The target is a YwbE family protein.

Target sequence: MSLSRDGTRREDIQPGAHVLIVLKKDQRTGKTTEGFVKDILTRSPRHSRGIKVRLTTMAVGRVQKILPSHPGGSPKAPQPDRGQDST

Starting antibody Fv: VH: QVQLVQSGAEVKKPGASVKVSCKGSGYTFTDYFMHWVRQAPGQRLEWIGEIDPEDDFIKYNQKFKGRVTLTVDISASTAYMELSSLRSEDTAVYYCARNSSLPDTIVLLIWGQGTLVTVSS VL: DVVMTQSPLSLPVTPGEPASISCRSSQSLLQSNGNNSLNWYLQKPGQSPQLLIYGASTRESGVPDRFSGSGSGTDFTLKISRVEAEDVGVYYCMQSSQLPFTFGQGTKVEIK

Folding the sequences together gives this model.
């Protein structure tokens, strides 16, 4: 199985990952925004439209592509907060 | 017309819990984060946390972690904030606020009317 | 946490005169994309906060042009070119560059 670069699996994305995301306002055009992942917002292991993330710029959108990583200092990965179960 | 309508004022004793509701209308509830902010009498505004209704992601201000619980009911377009182990210093007006759609600027654009929670012995 | 410091905390004004409010942050609010994540709110008596300025200098829709914001990095200013009676209330700056979001102490603007 090839490594997925389409951002639909949560396990393929870590804080500090270099990604292209689609913002809510850009869904019709498909325009992407490049950045580095700060938080991973999708709790489920998969999402067909892409895992939702927050970038270090605070922009939020769904990952469309995971870009190759580069050697160098990534930001220290923040730990995600524990979510609460809905009842 | 985008609106956030909160539940009514509450009076509680120390040690109790309170659950404040915030019903959103005029927009797609799951497209926006809901934030919670409080203001004690004569004090500055204080951010409590945020919840993403679409993915059920939650982030708390560390000050409140362990005492605050944020939830949503998507079918009712309603967010909830529950604060436990109440003390007199938790007396405040509690607001819900929805973020903007702006891509590189996070602002709290639409605010509920506020819910006064009074904690007294 | 980013500490936000406003001055003055109380600002009595005569209608028609200008007002200026300073906000300083303990860390730079300038993002890598060139935006400053600094926002200004007005809380009129008995009301919820309302957004006036975002991104340090951009007026929210419907906000009169007598309100202007400026500054970058750690030092920011809100100006009201001619204060009107409807402008009374408490003004807050807020940083949104990192969580938790934090607010200044507030500046109470009142007619003298």
């Amino acid at each position: 199985m090839s490594l997925s670069r389409d951002g639909t699996r949560r396990e393929d994305i870590q804080p500090g990952a270099h990604v292209l995301i689609v913002l809510k306002k850009d869904q019709r055009t498909g325009k992407t925004t490049e950045g580095f992942v700060k938080d991973i917002l999708t709790r489920s292991p998969r999402h067909s439209r892409g895992i939702k993330v927050r970038l270090t710029t605070m922009a939020v959108g769904r990952v469309q592509k995971i870009l190759p990583s580069h050697p160098g200092g990534s930001p220290k990965a923040p730990q995600p907060d524990r979510g609460q179960d809905s009842t | 017309q985008v609106q956030l309508v909160q539940s009514g004022a509450e009076v509680k004793k120390p040690g109790a819990s309170v659950k404040v509701s915030c019903k959103g209308s005029g927009y797609t509830f799951t497209d926006y984060f809901m934030h919670w902010v409080r203001q004690a009498p004569g004090q500055r505004l204080e951010w409590i946390g945020e919840i993403d209704p679409e993915d059920d992601f939650i982030k708390y201000n560390q000050k409140f972690k362990g005492r605050v619980t944020l939830t949503v009911d998507i079918s009712a377009s309603t967010a909830y904030m529950e604060l436990s182990s109440l003390r007199s210093e938790d007396t405040a007006v509690y607001y819900c606020a929805r973020n903007s759609s702006l891509p590189d600027t996070i602002v709290l654009l639409i605010w509920g009317q506020g819910t006064l929670v009074t904690v007294s012995s | 946490d980013v500490v936000m410091t406003q001055s003055p905390l109380s600002l009595p004004v005569t209608p028609g005169e200008p007002a200026s409010i300073s906000c300083r942050s303990s860390q730079s609010l300038l993002q890598s994309n060139g935006n400053n994540s600094l926002n200004w709110y007005l809380q009129k008596p008995g009301q919820s906060p309302q957004l006036l300025i975002y991104g340090a200098s951009t007026r929210e829709s419907g906000v009169p042009d007598r309100f202007s914001g400026s500054g970058s990095g750690t030092d920011f200013t809100l100006k009201i070119s001619r204060v009107e009676a409807e402008d009374v209330g408490v003004y807050y700056c807020m940083q949104s560059s990192q969580l938790p979001f934090t607010f200044g102490q507030g500046t109470k603007v009142e007619i003298k």

All structures and binding changes here come from computational prediction and scoring, not from laboratory measurement.

## Mutant 1

H:Phe33Ile + H:Asp55Leu is predicted to weaken binding greatly relative to the starting design. (H: and L: mark the binder's heavy and light chains, each numbered sequentially; target residues have no prefix.) In CDR-H1, H:Phe33 rests against target Leu41 and Val60. In CDR-H2, H:Asp55 hydrogen-bonds to Thr42 and forms a salt bridge with Arg62. The mutant gives up an aromatic ring and a charge together, and it cannot be placed reliably on the target, so neither loss can be singled out. The starting design remains the current lead.

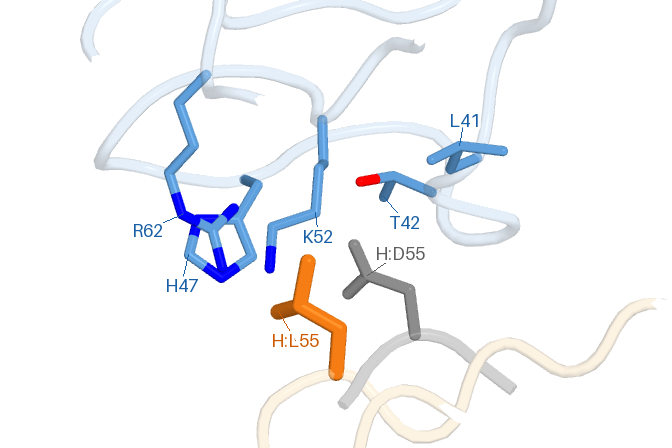
H:Asp55Leu beside target Leu41, Thr42, His47, Lys52 and Arg62, with the old side chain in gray, the new one in orange and target residues in blue. In every panel, a dashed line is a polar contact in that particular model; the description keeps to bonds found in a majority of the models.

## Mutant 2

H:Glu50Trp + H:Pro103Trp scores below the current lead and is dropped. H:Glu50 in CDR-H2 pairs with target Arg54, while H:Pro103 in CDR-H3 lies against Lys25. Tryptophan cannot replace the salt bridge, and its bulk may be hard to fit at either site, but the modelled complex is too uncertain to show new contacts.

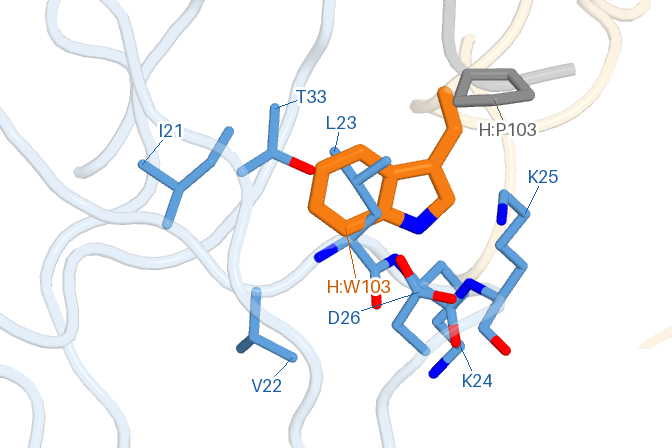
H:Pro103Trp, overlaid on the current lead's pose, near target residues including Leu23, Lys24, Lys25 and Asp26.

## Mutant 3

H:Glu50Tyr + H:Ile58Arg is far inferior by the score and is not kept. Tyrosine removes the negative charge facing Arg54, and H:Ile58, also in CDR-H2, has no consistent target contact to lose. No reliable binding mode emerges. The missing salt bridge is a plausible cause shared with mutant 2, although the added arginine could also disturb the loop.

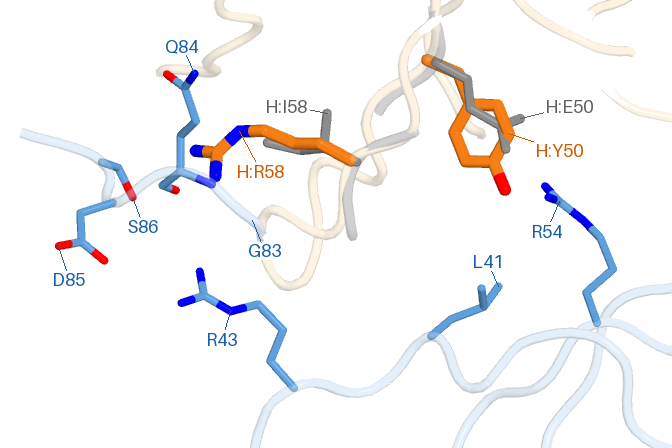
H:Glu50Tyr + H:Ile58Arg, overlaid on the current lead's pose, with target Leu41, Arg43, Arg54 and Gly83 to Ser86.

## Mutant 4

H:Ser101Gln is predicted to strengthen binding. The serine in CDR-H3 makes no lasting contact with the target, whereas glutamine settles against Lys24. The longer side chain probably spans a gap that serine cannot, while staying polar enough to suit a charged surface. This mutant becomes the current lead.

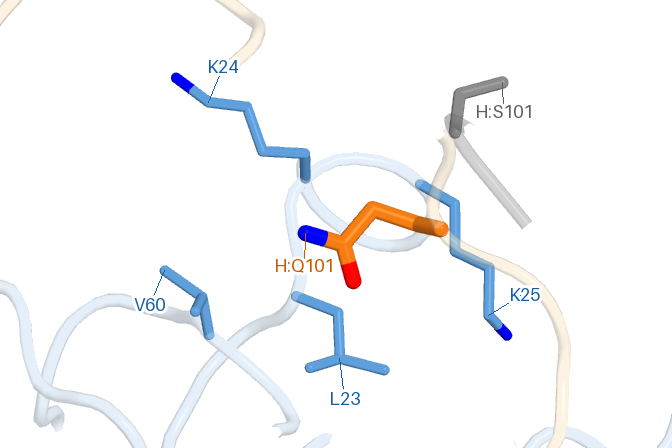
H:Ser101Gln with target Leu23, Lys24, Lys25 and Val60.

## Mutant 5

H:Asp56Gly + L:Ser97Ile leaves predicted binding essentially unchanged. Glycine removes a CDR-H2 salt bridge to Arg43, and isoleucine in CDR-L3 only grazes Lys38 and Met58, as serine does. The binder shifts, so that H:Asp31 leaves Lys24 and H:Phe33 leaves Leu41, while H:Asp52 picks up a salt bridge to Lys24. That new pairing may offset the losses. Neither edit is carried forward.

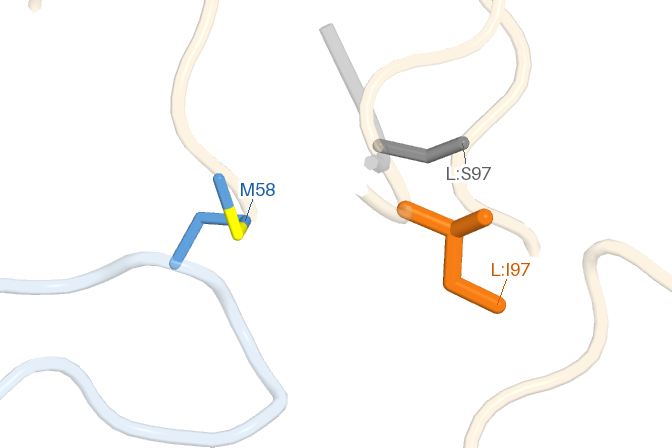
L:Ser97Ile beside target Met58.

## Mutant 6

With H:Asp55Tyr + H:Gln101Ser, binding is predicted to weaken. In the current lead, H:Asp55 forms salt bridges with Lys52 and Arg62. Tyrosine instead lies against Leu41, Thr42 and Lys52 and hydrogen-bonds to His47 and Arg62. The restored serine loses the Lys24 contact and only brushes Lys25. Elsewhere, H:Phe57 meets Asp39, and H:Glu54 loses a salt bridge to Lys24. Undoing mutant 4 could account for the decline, so the tyrosine's own effect is unclear. The current lead stands.

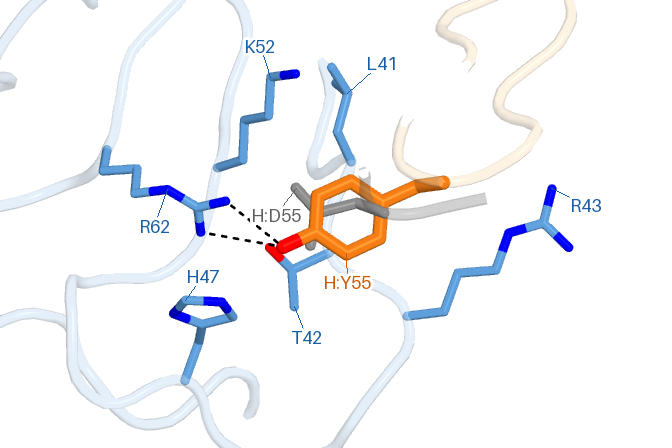
H:Asp55Tyr among target Leu41, Thr42, Arg43, His47, Lys52 and Arg62.

## Mutant 7

H:Glu50Arg + L:Ser97Asp is predicted to destabilize the complex severely and is discarded. Arginine puts a positive charge where glutamate pairs with Arg54, likely turning attraction into repulsion. L:Ser97 has only marginal contact with Lys38 and Met58, which makes the heavy-chain edit the stronger suspect, though there is no dependable structure to confirm this.

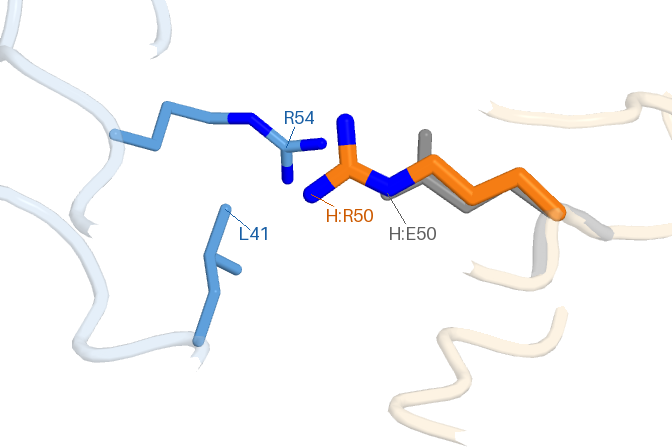
H:Glu50Arg, overlaid on the current lead's pose, with target Leu41 and Arg54.

## Mutant 8

H:Asp31Trp + L:Ser96Leu scores far below the current lead. H:Asp31 in CDR-H1 sits against Lys24 and forms a salt bridge with it, while L:Ser96 in CDR-L3 just reaches Met58. Both small polar residues become larger and more hydrophobic, and the binder's placement becomes uncertain. Lost charge pairing or crowding could be responsible. Neither edit is kept.

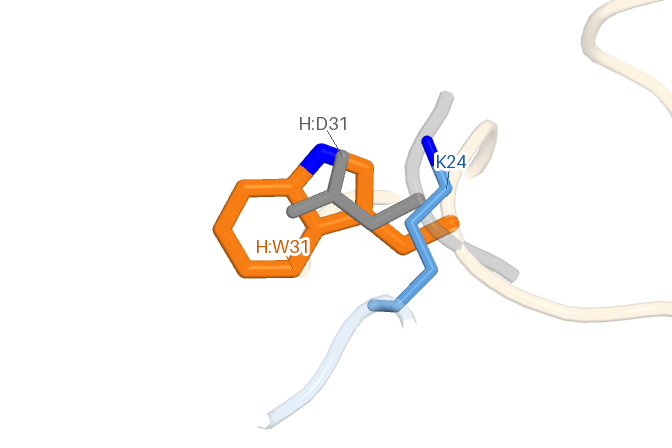
H:Asp31Trp beside target Lys24.

## Mutant 9

H:Asp55Leu + H:Thr105Gly is predicted to improve binding. Leucine gives up the aspartate's salt bridges and its hydrogen bond to Thr42, and nestles against Leu41 and Lys52. The backbones of H:Leu55 and H:Asp56 now hydrogen-bond to Arg43, although H:Glu54 loses its pairing with Lys24. In CDR-H3, glycine lightly contacts Thr57, Met58 and Ala59, where threonine has no regular partner.

Leucine plausibly suits the nonpolar surface of Leu41 and the lysine's hydrocarbon stem, and glycine may let its loop come closer, but their contributions cannot be separated. Since H:Asp55Leu is accommodated here, H:Phe33Ile looks the likelier problem in mutant 1. H:Leu55 and H:Gly105 join H:Gln101 in the current lead.

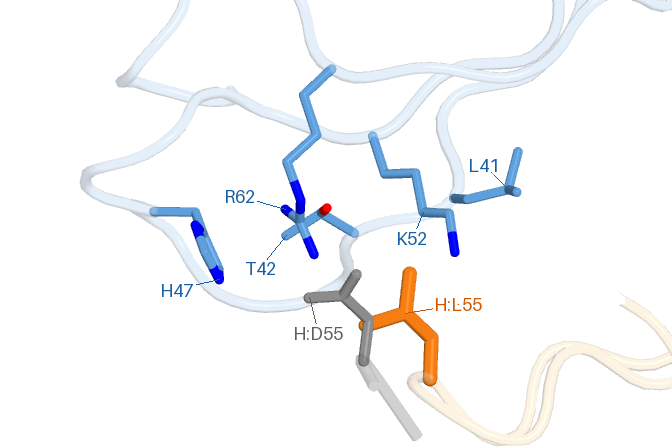
H:Asp55Leu with target Leu41, Thr42, His47, Lys52 and Arg62.

## Mutant 10

By the score, H:Ser100Asp + L:Gln98Glu is far superior, and it becomes the current lead. Neither serine nor aspartate at H:100 in CDR-H3 holds a target contact. In CDR-L3, L:Gln98 lies against Arg82 and hydrogen-bonds to it, whereas glutamate only skims Lys38 and Met58. L:Asn33 in CDR-L1 gains a contact with Thr57.

These contacts do not explain so large a gain. Both edits add negative charge opposite a site rich in lysine and arginine, so longer-range attraction is one possibility.

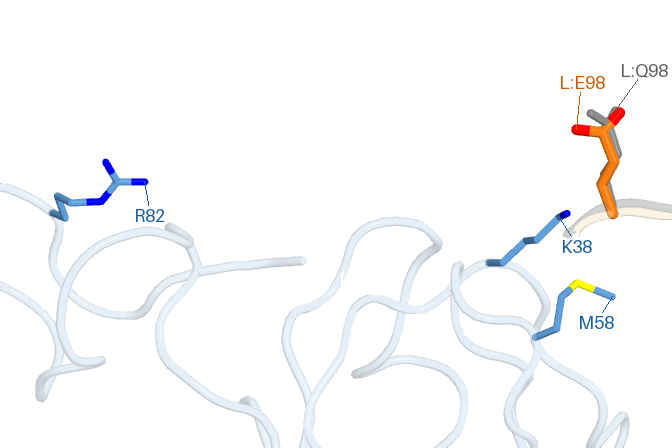
L:Gln98Glu with target Lys38, Met58 and Arg82.

## Mutant 11

H:Leu55Tyr + H:Phe57Tyr is predicted to impair binding sharply and is set aside. H:Tyr55 trades Leu41 for Thr42 and His47, stays against Lys52, and hydrogen-bonds to His47 and Arg62. H:Tyr57 keeps the phenylalanine's contact with Leu41. However, the CDR-H2 backbone bonds to Arg43 disappear, as does the salt bridge from H:Lys59 to Asp39. The larger side chains may unseat the loop, at a cost that their new hydrogen bonds do not repay.

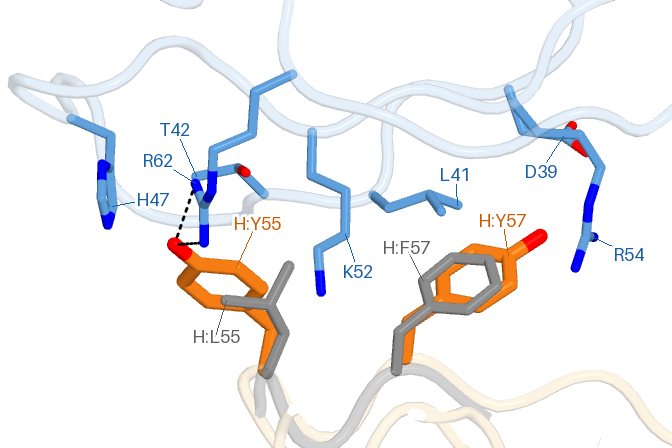
H:Leu55Tyr + H:Phe57Tyr among target Asp39, Leu41, Thr42, His47, Lys52, Arg54 and Arg62.

## Mutant 12

H:Phe57Leu + H:Ile106Met scores far below the current lead, which is retained. H:Leu57 still meets Leu41, and H:Met106 in CDR-H3 keeps the isoleucine's contact with Met58 while adding Ala59. The losses lie elsewhere: H:Leu55 and H:Asp56 release Arg43, and L:Asn33 leaves Thr57. Side-chain shape at one or both sites may therefore help position the surrounding loops, in a way that hydrophobicity alone does not.

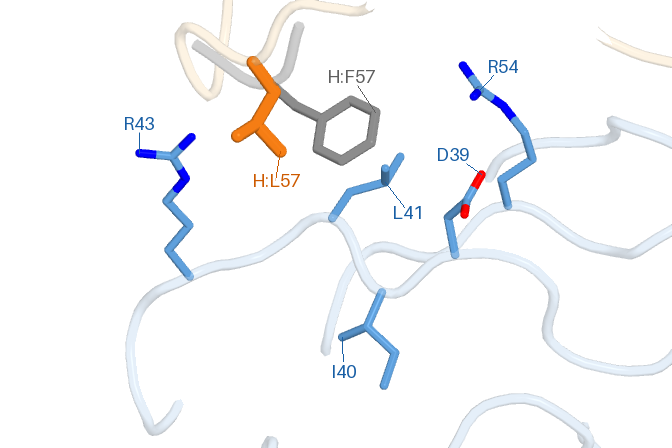
H:Phe57Leu with target Asp39, Ile40, Leu41, Arg43 and Arg54.

## Mutant 13

The single edit L:Phe101Met is predicted to weaken binding and is not adopted. This CDR-L3 phenylalanine makes only glancing contact with Met58, and methionine has no persistent contact at all. The binder moves, bringing H:Pro103 against Leu23. Direct contacts explain little here; the ring may instead brace the loops where the heavy and light chains meet.

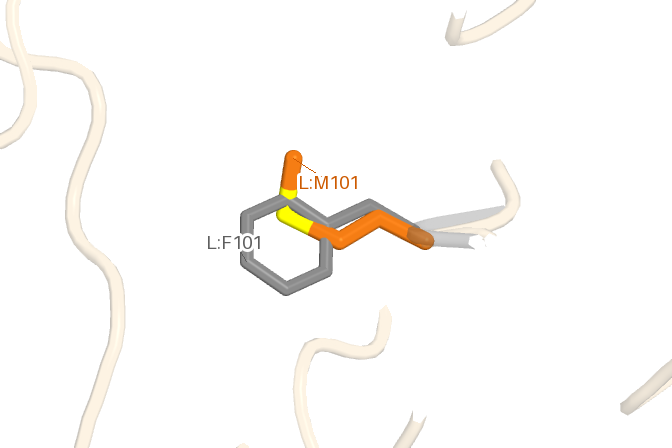
L:Phe101Met, with the current lead overlaid on the mutant's pose and no target residue near enough to draw.

## Mutant 14

For H:Val107Pro, the prediction is a much less stable complex. Neither residue engages the target consistently, yet the binder shifts. H:Leu102 and H:Pro103 gain contacts with Lys25 and Leu23, respectively, while the CDR-H2 backbone bonds to Arg43 are lost. So is a hydrogen bond that H:Gln101 makes to the backbone of Val60 in the current lead. Proline restricts backbone geometry and lacks an amide hydrogen, so it probably reshapes CDR-H3. Valine stays.

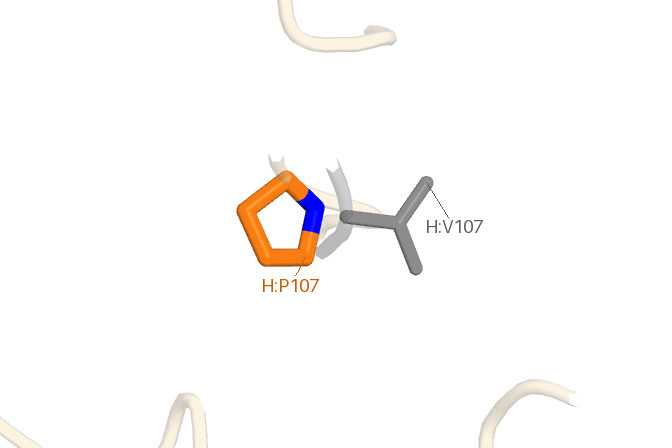
H:Val107Pro, with the current lead superimposed on the mutant's pose and no target residue within drawing range.

## Mutant 15

H:Leu55Gln + H:Lys59Leu is inferior by the score. Glutamine keeps contact with Leu41 and Lys52 and adds a hydrogen bond to Thr42, but loses the backbone bond to Arg43. H:Leu59 cannot form the lysine's salt bridge with Asp39 and scarcely reaches Arg54. H:Asp56 gains a salt bridge to Arg43 and H:Phe57 meets Asp39, apparently without making up the difference. The current lead is unchanged.

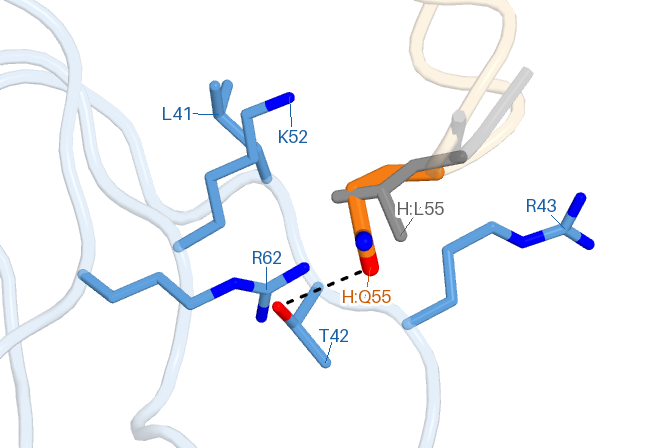
H:Leu55Gln with target Leu41, Thr42, Arg43, Lys52 and Arg62.

## Mutant 16

L:Leu99Tyr is predicted to impair binding greatly and is rejected. The CDR-L3 leucine rests on Met58, whereas tyrosine lies against Lys38 and hydrogen-bonds to Asp39 and Arg54. As the binder repositions, H:Pro103 meets Leu23, and the backbones of H:Pro103 and H:Gly105 bond to Thr57. Meanwhile, the CDR-H2 backbone loses Arg43 and L:Asn33 loses Thr57. A compact nonpolar side chain seems to fit here, while a longer one with a polar tip draws the binder into a less favorable arrangement.

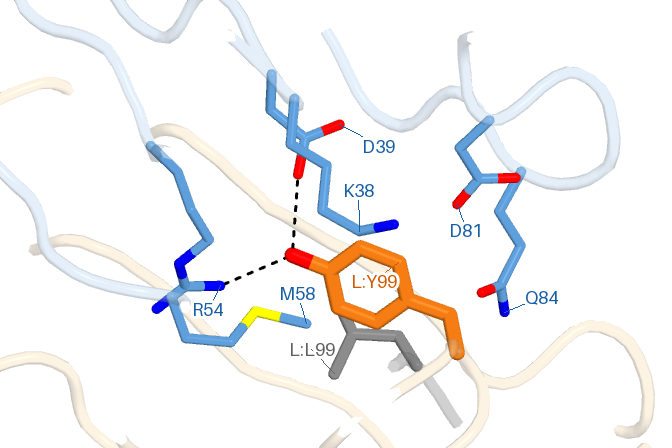
L:Leu99Tyr, with the current lead overlaid on the mutant's pose, near target Lys38, Asp39, Arg54, Met58, Asp81 and Gln84.

## Final design

Mutant 10 ranks highest overall and scores far above the starting design. It carries H:Asp55Leu + H:Ser100Asp + H:Ser101Gln + H:Thr105Gly + L:Gln98Glu, and its interface is predicted with confidence.

Final sequence: VH: QVQLVQSGAEVKKPGASVKVSCKGSGYTFTDYFMHWVRQAPGQRLEWIGEIDPELDFIKYNQKFKGRVTLTVDISASTAYMELSSLRSEDTAVYYCARNDQLPDGIVLLIWGQGTLVTVSS VL: DVVMTQSPLSLPVTPGEPASISCRSSQSLLQSNGNNSLNWYLQKPGQSPQLLIYGASTRESGVPDRFSGSGSGTDFTLKISRVEAEDVGVYYCMQSSELPFTFGQGTKVEIK

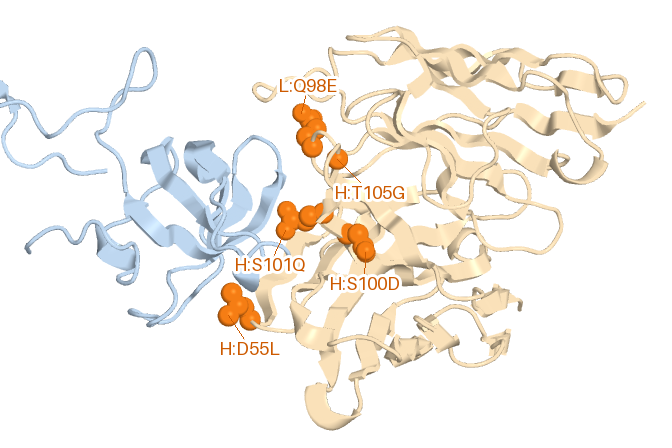
The whole final complex, with the target in pale blue, the binder in pale orange and side chains that differ from the start as orange spheres.

## What the predictions favor

The predictions favor acidic side chains facing this largely basic site. H:Asp31 pairs with Lys24, H:Glu50 with Arg54, H:Asp52 with Lys52, and H:Glu54 with Arg49, Lys52 and Arg62. H:Lys59 supplies the opposite charge for Asp39. The acids H:Asp100 and L:Glu98 are favored as a pair, despite forming no salt bridge to the target.

The target's nonpolar patches call for well-fitted hydrophobic residues: aromatic H:Phe33 and H:Phe57 with aliphatic H:Leu55 around Leu41, and H:Ile106 and L:Leu99 on Met58. Glutamine is preferred to serine at H:101, where it reaches Val60 in the final model, and glycine at H:105 is favored together with H:Leu55. The polar L:Gln31 and L:Asn33 lie against Thr57.

The predictions argue against replacing H:Glu50, removing the charge of H:Asp31 or H:Lys59, placing tyrosine at H:55, or altering H:Phe33, H:Phe57 or H:Ile106, although each of these is tested only alongside another edit. Single edits directly disfavor tyrosine at L:99, methionine at L:101 and proline at H:107. New contacts are not enough on their own: the favored binder keeps its charge pairs, its hydrophobic fit and the CDR-H2 backbone bonds to Arg43 together.